The target was a DUF86 domain-containing protein from Parabacteroides, represented by the sequence: MFDKNRIIDRCEQVVESIDLILHWSEAINTPEEFLLSPDSVLVFDGCVMRLQIIGESIKKIDDQTNGELLLSFPDVPWRKIIGLRNIISHEYSSIDEAIIFAIIKQSLLPWKSNVLRIITSLQ

The starting design was an 87-residue minibinder with the sequence: SSAEQAAAEQKLLEGIVAEIRKLIAEFDSVDPSNKEKLEEIKKGVEELLKYIAKVIDGMSPKTRKWLKYRQKALNILLNRTIAALAQ

Predicted complex (target, then binder):
């Protein structure tokens, strides 16, 4: 049995991190744009850091629920999200920006929706 | 002077960004079946990459760092253009 209030708090932190990423990257419309100014490079760095925090938070949620809670939400690639704890290598830096861009534009909203469903399920 | 050199390098960086943005806009507006236009975009990206490679060693360390970011941006666009040509 796990502490529902602690899990809800972690889920809320994940939602907050997703919202920050979406806000910071709102003006980025192509992956190349991350690289065209000092400000956009800082946005990229912040987005990568917040993705790492999301991965760590999801790992903690999974550990503290004995791997059982996240199984109820199978449409989200939880293992892939947990893998975000590891910063993408500079060896593939152009691929890294394209991968981060795709996550931001295609994946974060579905992830947020499912994390909100987890919160509701625990209340 | 050092200030004049820095101003010239900043203007160079801004001009390269403008060319990259132009190439991005051309790619985003091109009909994917227009392979001739896609080849023109690819050539433009490759020529800008060659230009940057020619000038980068003569620049200050700060400008060199930012030119490397422009090279990464152009390589991303090149990969997208090549993928479009392969379809």
């Amino acid at each position: 049995m796990f502490d529902k209030n602690r899990i809800i708090d972690r889920c809320e932190q994940v939602v907050e991190s997703i919202d920050l990423i979406l806000h910071w990257s709102e003006a980025i419309n192509t992956p190349e744009e991350f690289l065209l100014s000092p400000d956009s490079v800082l946005v990229f760095d912040g987005c990568v850091m917040r993705l790492q925090i999301i991965g760590e938070s999801i790992k903690k949620i999974d550990d503290q629920t004995n791997g059982e809670l996240l199984l109820s939400f199978p449409d989200v690639p939880w293992r892939k999200i947990i893998g975000l704890r590891n910063i993408i290598s500079h060896e593939y830096s152009s691929i890294d920006e394209a991968i981060i861009f795709a996550i931001i534009k295609q994946s974060l909203l579905p992830w947020k929706s499912n994390v909100l469903r987890i919160i509701t399920s625990l209340q | 002077s050092s200030a004049e050199q820095a101003a010239a390098e900043q203007k160079l960086l801004e001009g390269i960004v403008a060319e990259i943005r132009k190439l991005i806009a051309e790619f985003d507006s091109v009909d994917p079946s227009n392979k001739e236009k896609l080849e023109e975009i690819k050539k433009g990206v490759e020529e800008l990459l060659k230009y940057i490679a020619k000038v980068i060693d003569g620049m200050s360390p700060k400008t060199r760092k930012w030119l490397k970011y422009r090279q990464k941006a152009l390589n991303i666009l090149l990969n997208r253009t090549i993928a479009a040509l392969a379809q």

All structures and binding effects described here were computed rather than measured.

The first mutant combined Y69V and K72S in the binder's third helix. Tyr69 had rested against target Leu35 and Val41, while Lys72 had touched Leu35 and formed a salt bridge with target Glu97. Engagement with the target was predicted to fade. No reliable binding pose emerged, but the shorter side chains may have given up both hydrophobic cover and the charge pair. The starting design remained the parent sequence.

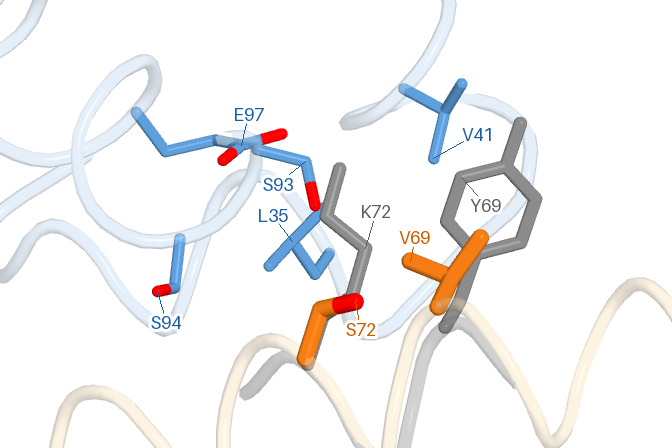
K72S and Y69V are overlaid on the earlier pose near target Leu35, Val41 and Glu97, with old side chains in gray, new ones in orange and target residues in blue. Throughout, dashed lines are the polar contacts of just the one model drawn; the text follows the consensus of the predictions, so the two can differ.

R21Y replaced a first-helix arginine that lay against target Leu36, and A73H a third-helix alanine that met target Glu32 and Leu35. Adding the pair was expected to make binding weaker. The mutant could not be placed with confidence, possibly because a histidine ring needed more room than the alanine methyl group had occupied.

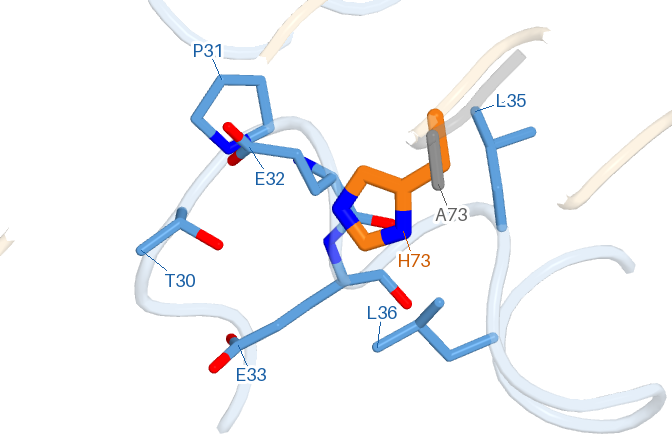
A73H is overlaid on the earlier pose beside target Glu32, Leu35 and Leu36.

A73T altered the same alanine, this time alongside L77F. Leu77, one helical turn further on, had contacted target Glu32 and hydrogen-bonded to it through the binder backbone. Relative to the parent sequence, the computed outcome was a loss. No dependable pose was found; both side chains had grown, and either might have crowded the approach to Glu32.

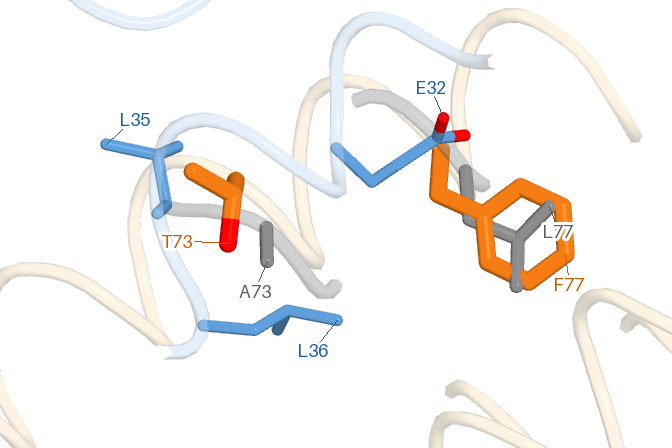
A73T and L77F are overlaid on the earlier pose near target Glu32, Leu35 and Leu36.

K72L and R80K changed two basic residues of the third helix, which had formed salt bridges with target Glu97 and Glu32, respectively. The mutant's predicted engagement declined, and its position on the target was uncertain. Leucine could not pair with a carboxylate, and lysine kept the charge of arginine with less reach, so either substitution could have contributed.

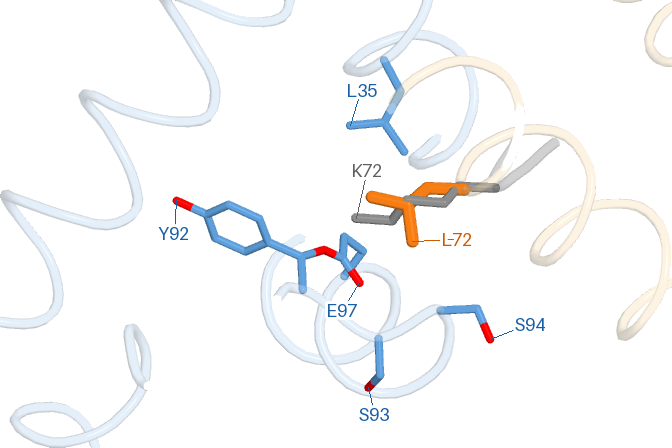
K72L is shown with target Leu35, Tyr92 and Glu97.

E46Q in the second helix and K65F in the third replaced residues that had no consistent contact with the target. Together they were expected to make binding tighter. Neither new residue made a lasting contact either. Elsewhere, binder Ile24 reached target Thr30 and binder Arg80 reached target Pro31, while binder Trp66 left target Val41 and binder Arg70 lost its hydrogen bond to the backbone of target Leu36. These mixed shifts did not readily explain the gain. Both substitutions entered the parent sequence.

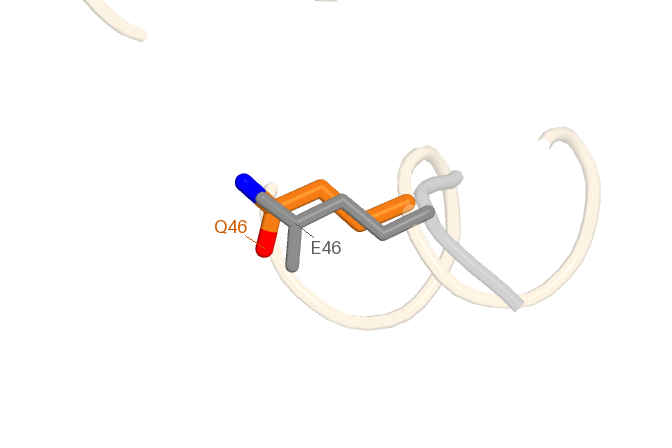
E46Q is shown with no target residue close enough to be drawn.

The next mutant paired L48N, at a second-helix position without stable target contact, with I76L, where the third-helix isoleucine had leaned on target Pro31 and Glu32. Against the updated parent sequence, the predicted outcome was a gain. Leu76 kept both partners, and Asn48 stayed out of the interface. Binder Trp66 recovered target Val41, whereas binder Arg70 lost a hydrogen bond to the backbone of target Leu35 and binder Arg80 lost its close packing against target Glu32. Leucine favors helices and may have fitted this site better, although its effect was not isolated. Both substitutions were carried forward.

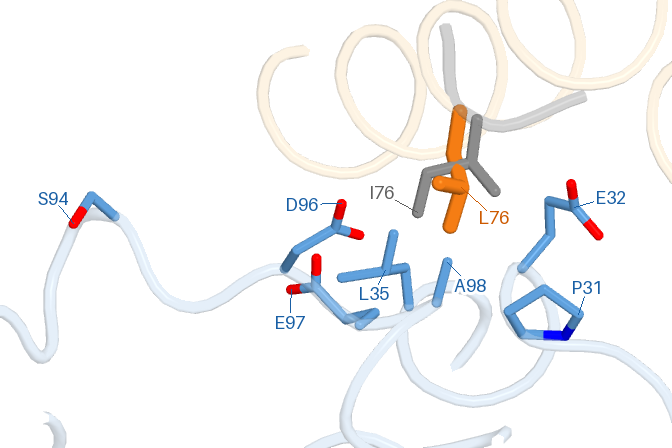
I76L is shown among target Pro31, Glu32, Leu35 and Glu97.

D28L replaced a first-helix aspartate that only grazed target Thr30, and L77V replaced the leucine lying against target Glu32. Modelled engagement fell sharply, and no trustworthy pose remained. Valine, shorter and branched close to the backbone, may have disturbed the packing and backbone hydrogen bond at Glu32, though a cost from D28L could not be excluded.

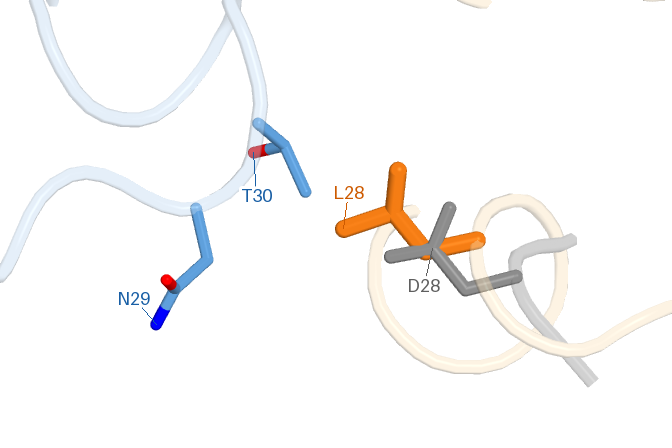
D28L is overlaid on the earlier pose near target Asn29 and Thr30.

S29A was combined with R70L. In the binder, first-helix Ser29 had no persistent target contact, and third-helix Arg70 now only brushed target Leu35 and Leu36. The pair was predicted to leave binding about the same. Ala29 made no regular contact, while Leu70 settled against Leu36, so an added hydrophobic contact was apparently not enough in this combination. The parent sequence was retained.

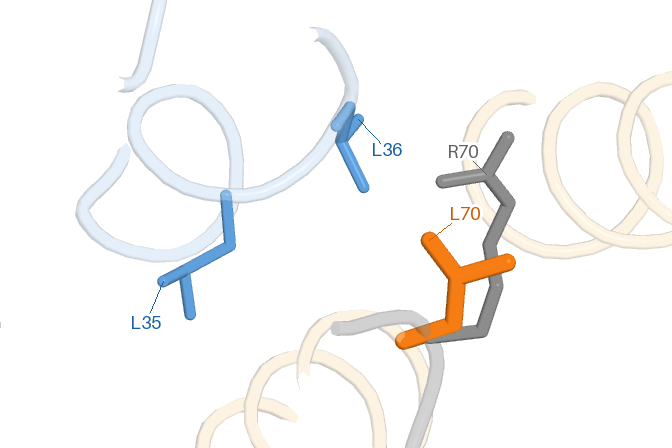
R70L is shown beside target Leu35 and Leu36.

Y69K and R70Y replaced the tyrosine covering target Leu35 and Val41 and the neighboring, loosely engaged arginine. Compared with the parent sequence, the computed result was an improvement. Lys69 only skimmed Leu35 and Val41, but Tyr70 lay against target Leu36. A broad aromatic ring may have covered that leucine more usefully than arginine or leucine had, although the new lysine could also have contributed. This mutant became the parent sequence.

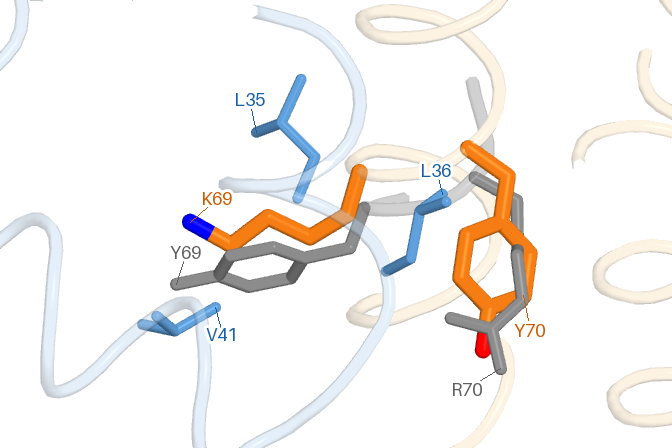
Y69K and R70Y are shown with target Leu35, Leu36 and Val41.

K69F then changed that lightly touching lysine, and L76N changed the leucine seated on target Pro31 and Glu32. Engagement was predicted to weaken greatly. Phe69 restored close contact with target Leu35 and Val41, but Asn76 held only Glu32. A small polar amide was probably a poor partner for the nonpolar proline ring, and the added contact at binder position 69 did not rescue the pair.

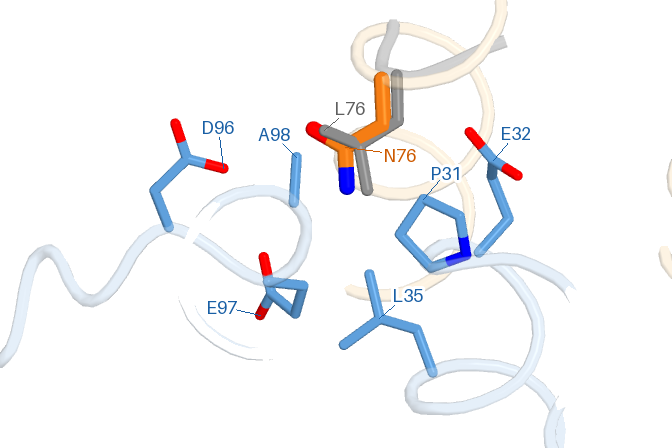
L76N is shown near target Pro31, Glu32 and Leu35.

R21K altered the arginine resting on target Leu36, and K69Q the lysine at the fringe of target Leu35 and Val41. Introducing both was expected to loosen binding. Lys21 still met Leu36, and Gln69 touched the same residues as lightly as before, so the contacts did not account for the decline.

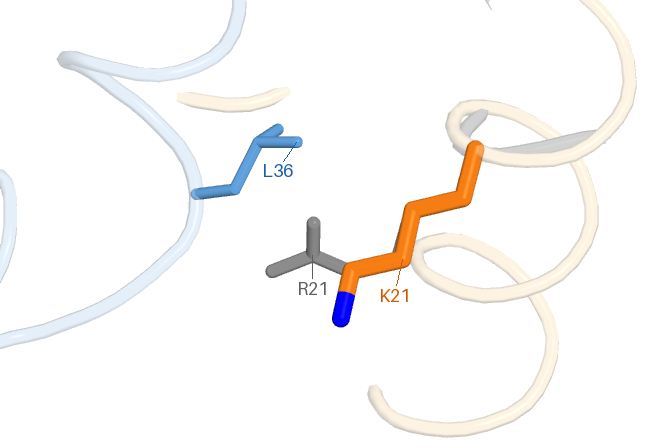
R21K is shown next to target Leu36.

A73P and L76T lay in the middle of the binding face, where Ala73 had met target Glu32 and Leu35, and Leu76 target Pro31 and Glu32. The predicted outcome relative to the parent sequence was a large loss, with no well-defined pose. Proline lacks the amide hydrogen needed for helical hydrogen bonding and may have distorted the third helix, while threonine offered less nonpolar surface than leucine.

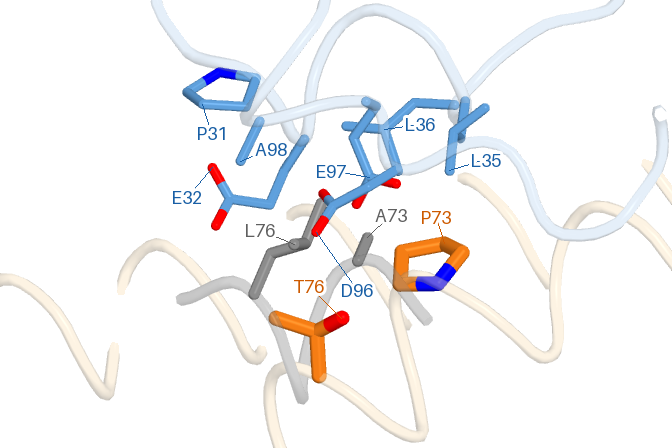
A73P and L76T are shown with target Pro31, Glu32, Leu35 and Leu36.

D28E lengthened the aspartate at the edge of target Thr30, and A73N replaced the alanine facing target Glu32 and Leu35. The mutant's computed engagement dropped steeply, and its binding geometry could not be established. Asparagine may have been too large for the site. This agreed with every other replacement of binder Ala73, although each had been accompanied by a second substitution.

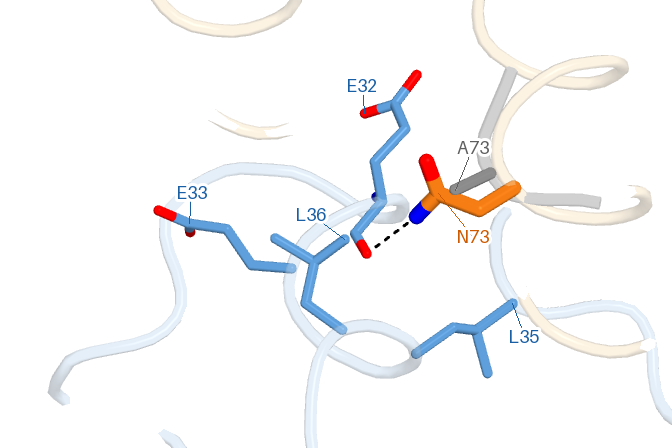
A73N is shown beside target Glu32, Glu33, Leu35 and Leu36.

R21L and R80Q replaced two binder arginines. Arg21 had contacted target Leu36, and Arg80 had lain against target Pro31 while pairing with target Glu32. The substitutions were expected to make binding weaker. Leu21 preserved the Leu36 contact, but Gln80 scarcely reached Pro31 or Glu32. Loss of the salt bridge, which a neutral amide cannot form, was a plausible cause.

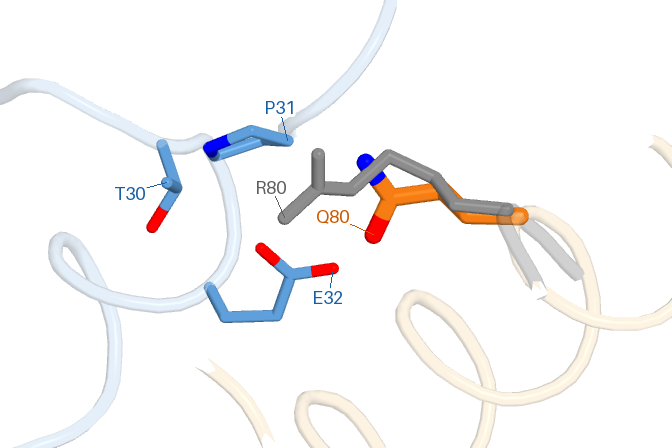
R80Q is shown with target Thr30, Pro31 and Glu32.

Y70R returned arginine to the position covering target Leu36, and L76Y placed an aromatic ring where leucine had met target Pro31 and Glu32. Set against the parent sequence, the modelled result was a heavy loss. No convincing pose was obtained. Tyrosine may have been too bulky at position 76, and the reversion probably gave up the packing of binder Tyr70.

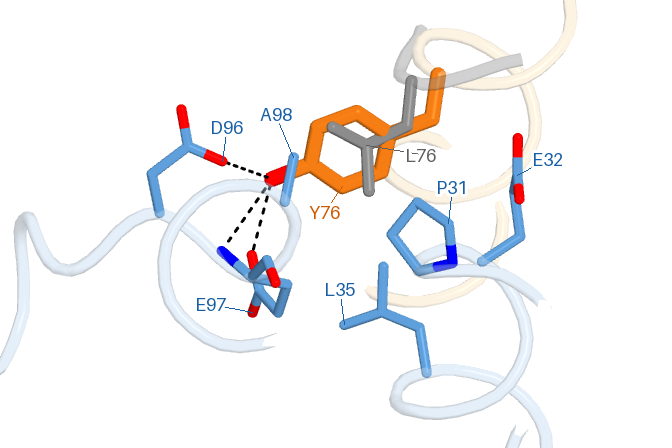
L76Y is shown among target Pro31, Glu32, Asp96 and Glu97.

L76R and R80K changed the two binder residues that shared target Pro31 and Glu32, the arginine through a salt bridge to the latter. Engagement was predicted to fade markedly. Arg76 nevertheless kept both contacts and added a salt bridge to target Asp96, and Lys80 still paired with Glu32, though it no longer lay against Pro31. Elsewhere, binder Ile24 lost target Thr30 and Glu32, and binder Leu77 lost its backbone hydrogen bond to Glu32. The new charge pair apparently could not offset a poorer fit around that glutamate.

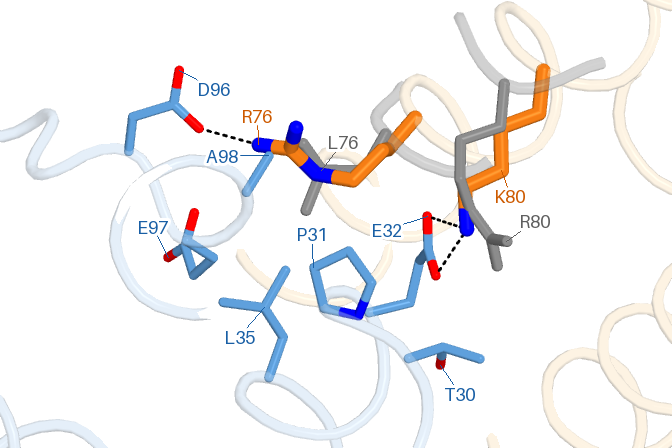
L76R and R80K are shown with target Pro31, Glu32 and Asp96.

W66Y replaced the third-helix tryptophan spanning target Ser37, Pro38 and Val41, and K69I the lysine that grazed target Leu35 and Val41. Adding them was expected to make binding much weaker. Tyr66 retained only Pro38, and although Ile69 settled on Leu35, binder Tyr70 lost target Leu36 and binder Leu76 lost target Pro31. The smaller ring probably could not cover the same patch as the indole, and the pair may have shifted how the helix sat on the target.

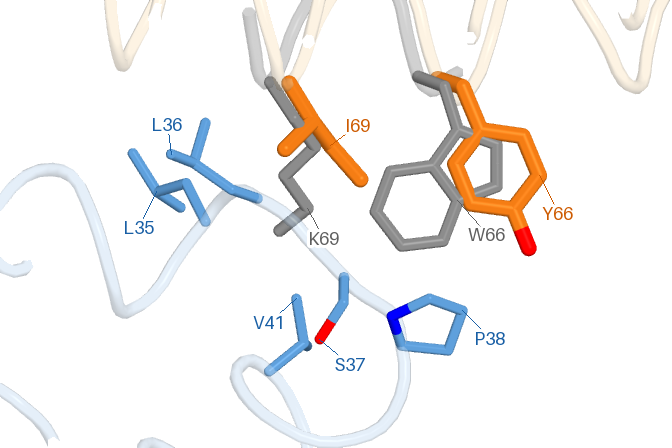
W66Y and K69I are shown near target Leu35, Ser37, Pro38 and Val41.

The best design overall carried E46Q, L48N, K65F, Y69K, R70Y and I76L. It was predicted to bind far better than the starting design, and its interface was modelled with confidence.

Its sequence was: SSAEQAAAEQKLLEGIVAEIRKLIAEFDSVDPSNKEKLEEIKKGVQENLKYIAKVIDGMSPKTRFWLKKYQKALNLLLNRTIAALAQ

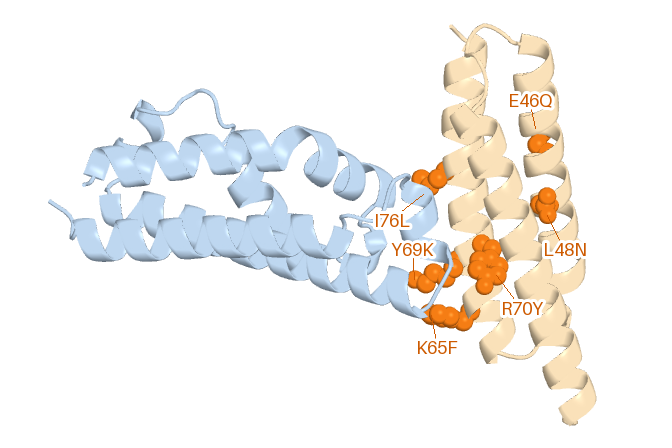
The final complex is shown with the target in pale blue, the binder in pale orange and the side chains that differ from the start as orange spheres.

Taken together, the predictions favored a binder whose third helix laid nonpolar side chains along the target from Pro31 to Val41, with basic residues meeting the nearby glutamates. Because substitutions always came in pairs, the preferences at single positions remained inferences. The favored binder had a large aromatic residue, Trp66, over target Ser37, Pro38 and Val41; a very small one, Ala73, against target Glu32 and Leu35; and medium aliphatic ones, Leu76 and Leu77, around target Pro31 and Glu32. Binder Lys72 and Arg80 supplied salt bridges to target Glu97 and Glu32. Binder Tyr70 joined Ile20 and Arg21 of the first helix around target Leu36, while binder Ile24 met target Thr30 and Glu32. Close packing at binder position 69 appeared dispensable, and lysine was retained there.

The predictions disfavored designs that enlarged binder Ala73 or made it proline, put a polar, charged or bulky aromatic residue at position 76, exchanged Leu77 for valine or phenylalanine, shrank Trp66, or replaced Arg21, Lys72 or Arg80. They favored preserving the existing fit around target Pro31 and Glu32 over gaining a new contact at its expense.